Fitting a minibinder to a PqqD family protein

The binder covers a broad surface of its target, a PqqD family protein from Eubacteriales, running across several strands and onto the neighbouring helices. This surface mixes nonpolar side chains, charged groups and exposed backbone.

The target sequence is: MNLEKIPQSKTLNWQVKGGYVLINALSGKLMMNETSSLIWRKIDGSLSIQEIIEEIFQEYKKDNTIKYIEEIVCEAIQDFIDKGLLILKEEDDLDGWLQYE

The 69-residue binder starts as: PLKRRPVMIDFDDEELFIKAFQLLALLSGKDDDTEVRSQGEDFEWFDEEVEITEEEKQALLKKMKPFLA

Here is the predicted structure of the unmutated complex.
């Protein structure tokens, strides 16, 4: 998984209750545990995957290695992609300068 | 939060989904201070109060075991 890519949610129809994210998506109704919910809530269309990993690491570095955080973030993002919840965009501004072809 | 692997559970049945959500709220042990991130209108599927039988509760707990573990 390319950590320079920027995840962007495909749905705005979700809610947080009791620390859990609940999504009404085209693929179905989804419920995320605390770990998935934490990661999902970092996805804002501006942060790259690497930036998300670093933010979470700063919050949890006393108890977790950055390698472990990278592993669970990539696992969650892949799960989100598999469920059709987000897309990955390039962080590289060169794509923003060129026409999409 | 990070002691658990990321897990998602999908539901085909909207009524079952609402019941699972109500059960999670009870089990979380936190105040029900809901933070809504919806960009749409009201979440109608969260406004219903749905009765859960004991059989349904046990079935939901079994389905949600990887989620709660």
């Amino acid at each position: 998984m390319n950590l320079e890519k920027i995840p962007q949610s495909k749905t705005l129809n979700w809610q947080v209750k009791g620390g859990y994210v609940l999504i009404n998506a085209l693929s179905g109704k989804l419920m995320m545990n605390e770990t998935s919910s934490l990661i999902w809530r970092k996805i804002d269309g501006s942060l790259s995957i690497q930036e998300i990993i670093e933010e979470i690491f700063q919050e949890y570095k006393k108890d977790n290695t950055i390698k472990y955080i990278e592993e669970i973030v990539c696992e969650a993002i892949q799960d989100f992609i598999d469920k059709g919840l987000l897309i990955l965009k390039e962080e590289d501004d060169l794509d923003g300068w060129l026409q999409y072809e | 939060p990070l002691k658990r692997r990321p897990v998602m559970i999908d539901f085909d049945d909207e009524e079952l989904f609402i019941k699972a959500f109500q059960l999670l709220a009870l089990l979380s042990g936190k105040d029900d201070d809901t933070e809504v991130r919806s960009q749409g209108e009201d979440f109608e599927w969260f406004d219903e109060e749905v009765e859960i039988t004991e059989e349904e509760k046990q079935a939901l707990l079994k389905k949600m075991k990887p989620f709660l573990a």

All structures and binding changes here are computed predictions, not laboratory observations. Each candidate makes replacements in the running best binder, and the residues named as contacts belong to the target.

What follows from I9V and K30V, where binder Ile9 pairs its backbone with target Met31 and binder Lys30 grazes Gly18? The result is a predicted gain, and both replacements are kept. Val9 retains the backbone bond, Val30 rests against Gly18, and binder Phe21 reaches Met31. A compact nonpolar group may suit the glycine's exposed surface, though neither replacement is tested alone.

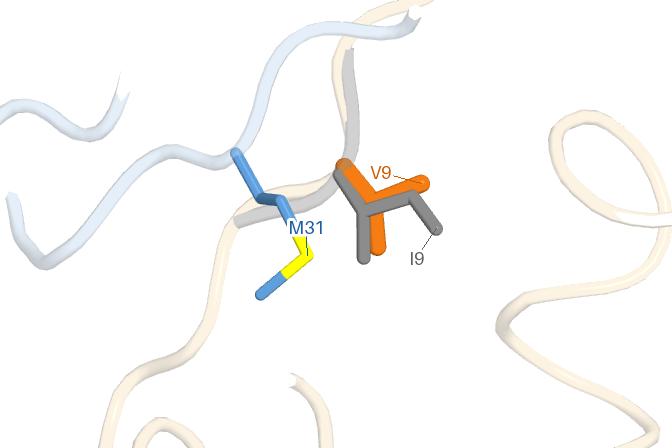
I9V beside target Met31, with the old side chain gray, the new one orange and the target blue. In every panel, a dashed line is a polar contact in that particular model; the description keeps to bonds found in a majority of the models.

How do D10E, F43A and F67V fare? Binder Asp10 forms a salt bridge with target Lys83, Phe43 touches Gln15 and Leu22 through Asn24, and Phe67 covers Tyr20 and Met31 through Asn33. A predicted gain makes this the running best. Glu10 keeps the bridge and adds Leu30, while Ala43 and Val67 give up contacts. Binder Phe17 takes over Ile23 and Asn24, perhaps using room that Phe43 vacates.

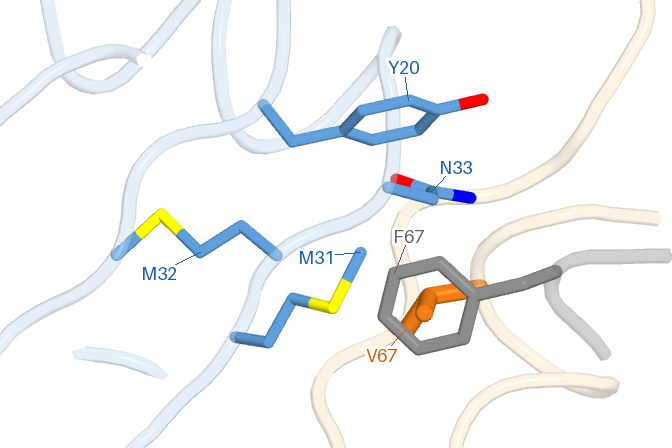
F67V with target Tyr20, Met31, Met32 and Asn33.

What about F21I, D33P, T34E and R37H? Binder Phe21 touches target Gln15, Lys17 and Leu22, while the other three have no lasting partner. All four carry forward with a predicted gain. Ile21 loses Gln15, but Pro33 meets Gln15 and Lys17. Glu34 pairs its backbone with Val16 and hydrogen-bonds to the backbone of Gly18 and Gly19, and His37 pairs with Trp14. Better strand pairing is the likely shared benefit.

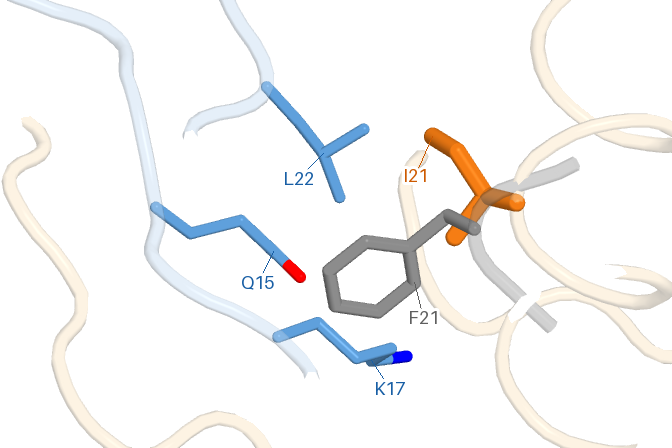
F21I with target Gln15, Lys17 and Leu22.

What happens with D13S and P33E, given that binder Asp13 has no stable contact and Pro33 lies against target Gln15 and Lys17? A loss is predicted, so the running best stands. Ser13 only brushes Lys29, Glu33 holds nothing, and binder Glu34 loses its pairing with Val16. Proline's rigid ring may help position the adjoining strand.

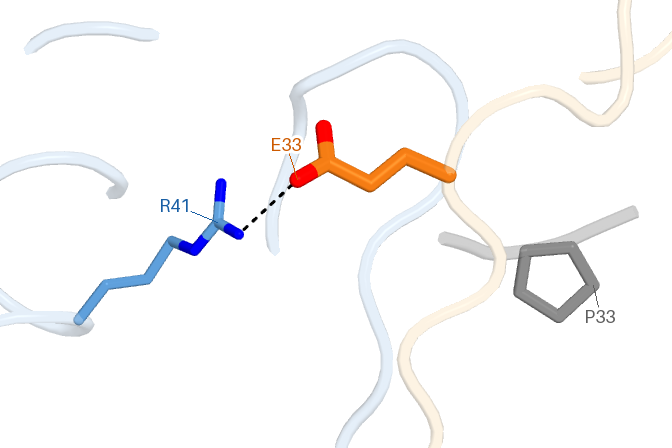
P33E with target Arg41, the old binder overlaid on the new pose.

Binder His37 and Ser38 make backbone hydrogen bonds to target Trp14 and Leu12, respectively, so what do H37F and S38R do? They bring a large predicted loss and are dropped. Phe37 has no lasting contact, and Arg38 merely skims Trp14. Both bonds vanish, suggesting that backbone pairing depends on side chains that fit beside it.

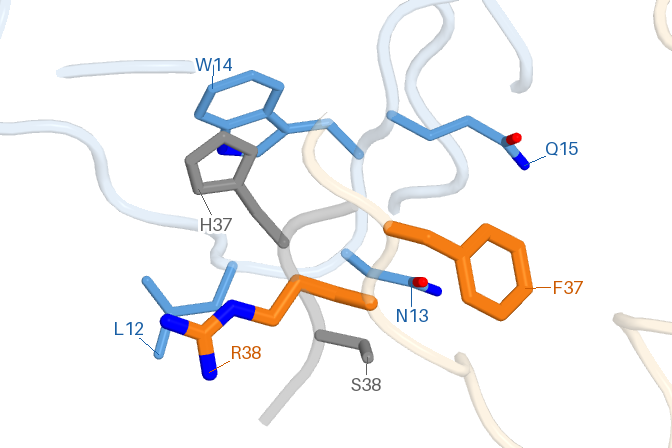
H37F and S38R with target Leu12 through Gln15.

How much do E10N and L68Y matter, when binder Glu10 touches target Leu30 and bridges to Lys83, and binder Leu68 touches Tyr20? Predicted binding is about the same, and neither is kept. Asn10 trades the salt bridge for a hydrogen bond to the Lys29 backbone, and Tyr68 still meets Tyr20. One polar contact may offset the other.

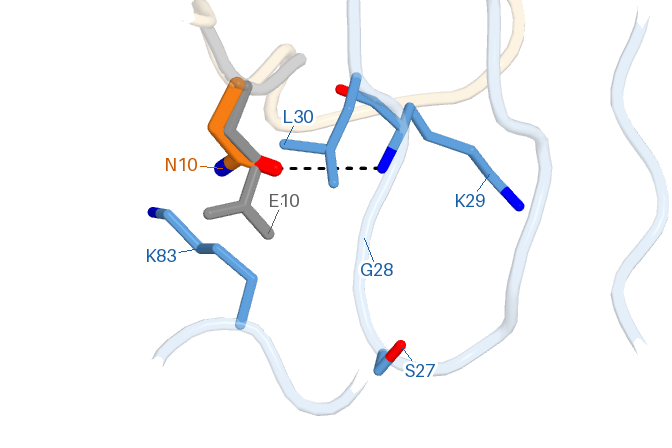
E10N with target Ser27 through Leu30 and Lys83.

What comes of S28T and Q39M, with binder Ser28 grazing target Gly18 and binder Gln39 resting on Leu12? This candidate shows a predicted gain and becomes the running best. Thr28 settles against Gly18 and Tyr20, while Met39 touches Thr11 and bonds through its backbone to Asn13. Threonine's extra methyl group may improve the fit, although either replacement could be responsible.

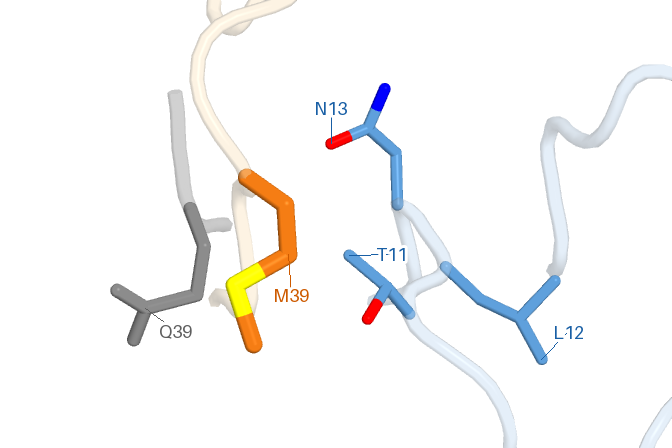
Q39M with target Thr11, Leu12 and Asn13.

Where do L2V and T28V lead? Binder Leu2 sits among target Leu38, Tyr60 and Ile72, and Thr28 touches Gly18 and Tyr20. The prediction hardly moves, leaving the running best in place. Val2 exchanges Leu38 for Ile69, and Val28 keeps only Tyr20. Both sites seem to tolerate a small branched side chain.

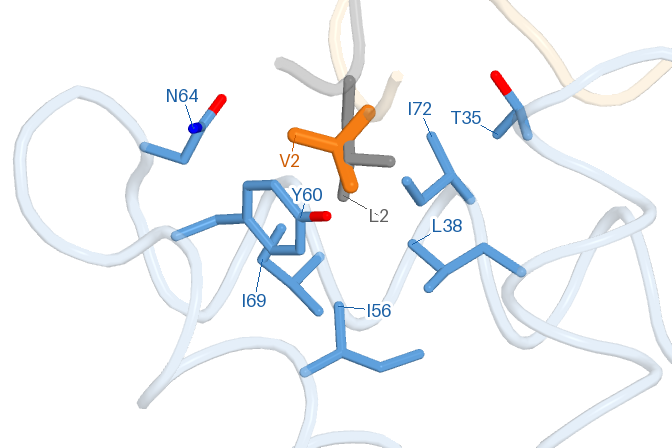
L2V among target residues including Leu38, Tyr60, Ile69 and Ile72.

Neither Asp42 nor Lys65 of the binder holds a steady contact, so what is the effect of D42G and K65R? There is no clear predicted change, and they are set aside. Gly42 and Arg65 also lack partners, which probably explains the indifference despite a few new contacts elsewhere.

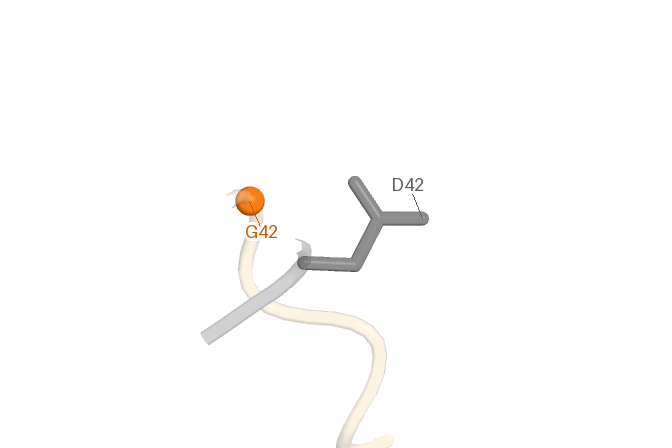
D42G, with no target residue near enough to draw.

What do F11Q and E34K yield? Binder Phe11 lies against target Lys29 and Met31, and Glu34 engages Val16 through Gly19. The predicted loss is large, and the candidate is discarded. Gln11 keeps its backbone bond to Lys29 but loses the packing, while Lys34 scarcely reaches Val16. Lysine cannot accept side-chain hydrogen bonds as glutamate does and may be repelled by target Lys17, but the missing ring could matter too.

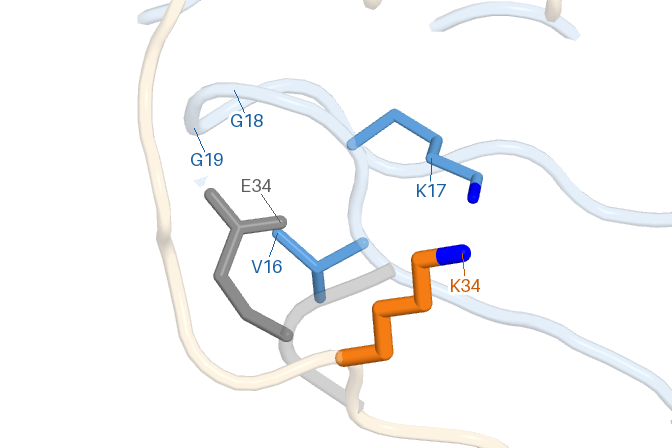
E34K with target Val16, Lys17, Gly18 and Gly19.

How does a candidate with L2M, E34Y, E35Y and W45F compare? Binder Leu2 and Glu34 sit as before, Glu35 pairs with target Val16 and bridges to Arg41, and Trp45 touches Leu22 and Asn24. It gives a predicted loss and is not kept. Met2 and Phe45 spread their contacts, but Tyr34 disengages, and Tyr35 rests on Trp14 and Val16 without the pairing or bridge. Extra packing apparently fails to repay the lost polar bonds.

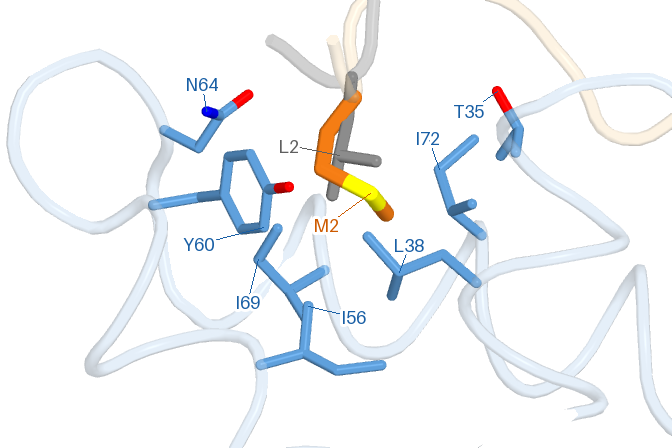
L2M among target residues including Thr35, Ile56, Tyr60 and Ile72.

And W45I with E55A, where binder Trp45 touches target Leu22 and Asn24 and binder Glu55 has no regular partner? The pair earns a predicted gain and joins the running best. Ile45 keeps only Asn24 and Ala55 remains unengaged, so their own contacts do not explain it. The benefit may be indirect, since binder His37 gains a backbone bond with Asn13 and binder Val36 meets Gln15.

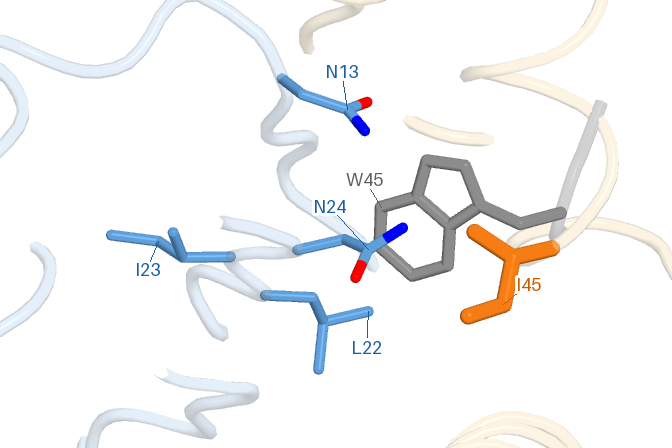
W45I with target Asn13, Leu22, Ile23 and Asn24.

What results from R4G, A20F and A43G? The backbone of binder Arg4 bonds to target Thr35, while Ala20 and Ala43 lightly touch Met31 and Gln15, respectively. A large predicted loss rules them out. Both glycines keep those contacts, and Phe20 presses on Met31, which binder Phe11 now leaves. The new ring may crowd Phe11, or the glycines may loosen the fold, but the contacts do not settle it.

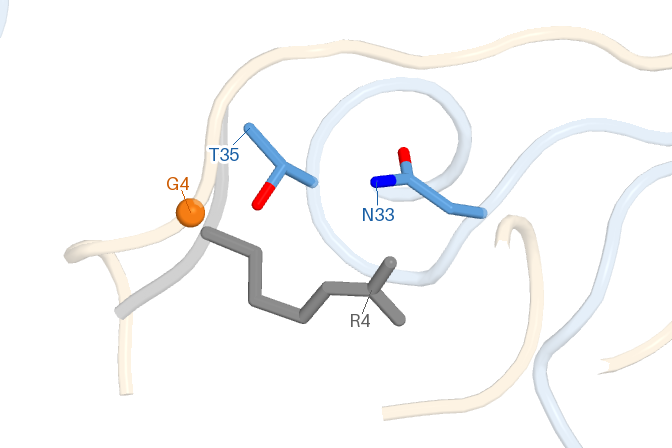
R4G with target Asn33 and Thr35.

How do P6D, E34K and D47P turn out? Binder Pro6 nestles among target Thr35, Ser36, Ile72, Glu75 and Ala76, Glu34 holds Val16 through Gly19, and Asp47 bridges to Lys17. The running best stays, as a large loss is predicted. Asp6 only brushes Asn33 and Asp79, and Lys34 and Pro47 have no stable partners. A carboxylate probably suits the partly nonpolar, partly acidic pocket poorly, though all three sites lose contacts.

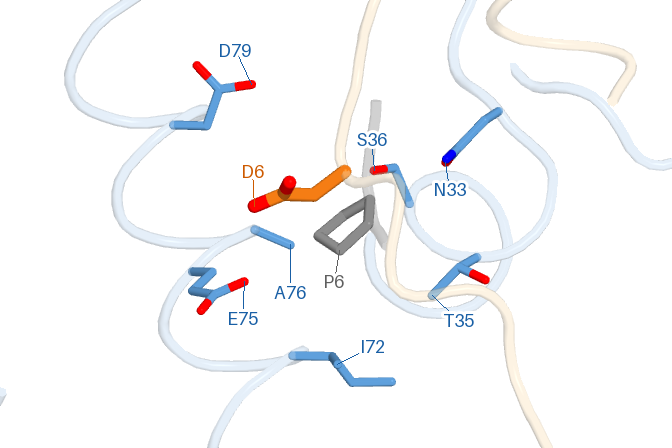
P6D among target residues including Thr35, Ile72, Glu75 and Asp79.

What of P6E, E10Y, F17Q and F46T? Binder Pro6 fills that pocket, Glu10 bridges to target Lys83, Phe17 spans Leu22 through Asn24, Lys29 and Leu30, and Phe46 covers Asn13 through Gln15 and Leu22. These are dropped after a large predicted loss. Glu6 keeps only Ala76, Tyr10 touches Lys83 without a bridge, Gln17 trades most packing for hydrogen bonds, and Thr46 grazes Gln15. Lost nonpolar burial is a plausible cause.

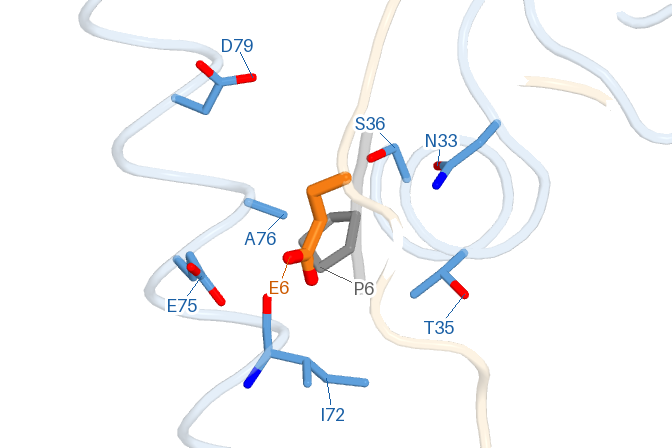
P6E among target residues including Ser36, Ile72, Glu75 and Ala76.

What do M8V, P33V and F46Q bring? Binder Met8 reaches target Leu30, Met32, Asp79, Phe80, Lys83 and Leu85, while Pro33 and Phe46 sit as described. They bring a large predicted loss and are not adopted. Val8 misses Asp79 and Leu85, Val33 loses Gln15, and Gln46 holds nothing steadily. A shorter side chain at 8 and a polar one at 46 probably leave nonpolar surface uncovered.

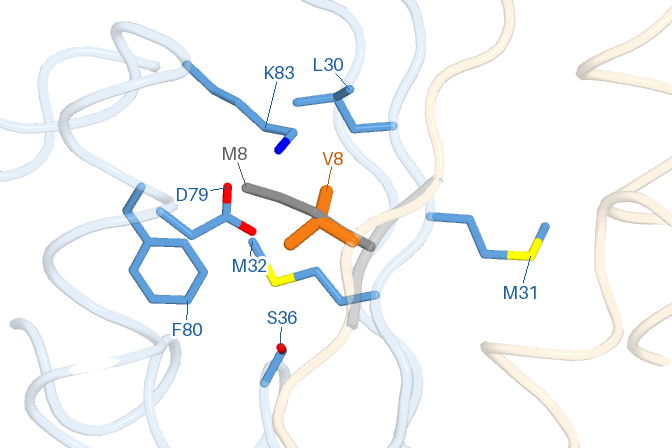
M8V among target residues including Leu30, Met32, Phe80 and Lys83.

The best design overall carries I9V, D10E, F21I, S28T, K30V, D33P, T34E, R37H, Q39M, F43A, W45I, E55A and F67V, for a large predicted gain over the start and a confidently modelled interface.

Its sequence is: PLKRRPVMVEFDDEELFIKAIQLLALLTGVDDPEEVHSMGEDAEIFDEEVEITEAEKQALLKKMKPVLA

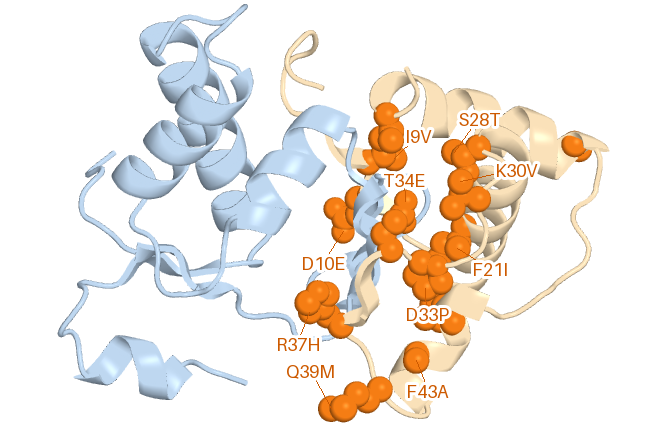
The final complex, with the target pale blue, the binder pale orange and side chains that differ from the start as orange spheres.

The predictions favor a binder that pairs its backbone with two target strands. Along target Lys29 to Asn33, they favor nonpolar support from binder Pro6, a long Met8, and aromatic Phe11 and Phe17. Along target Asn13 to Gly19, they favor the binder's rigid Pro33, acidic Glu34 and Glu35, His37 and aromatic Phe46, with compact side chains at 28 and 30. Binder positions 2, 10, 42, 65 and 68 allow some variety.

Because the replacements come in groups, individual roles remain inferences. Within that limit, the predictions disfavor acids at binder position 6, lysine or tyrosine at 34, giving up Pro33, bulkier residues at 37 and 38, and polar substitutes for the rings at 11, 17 and 46.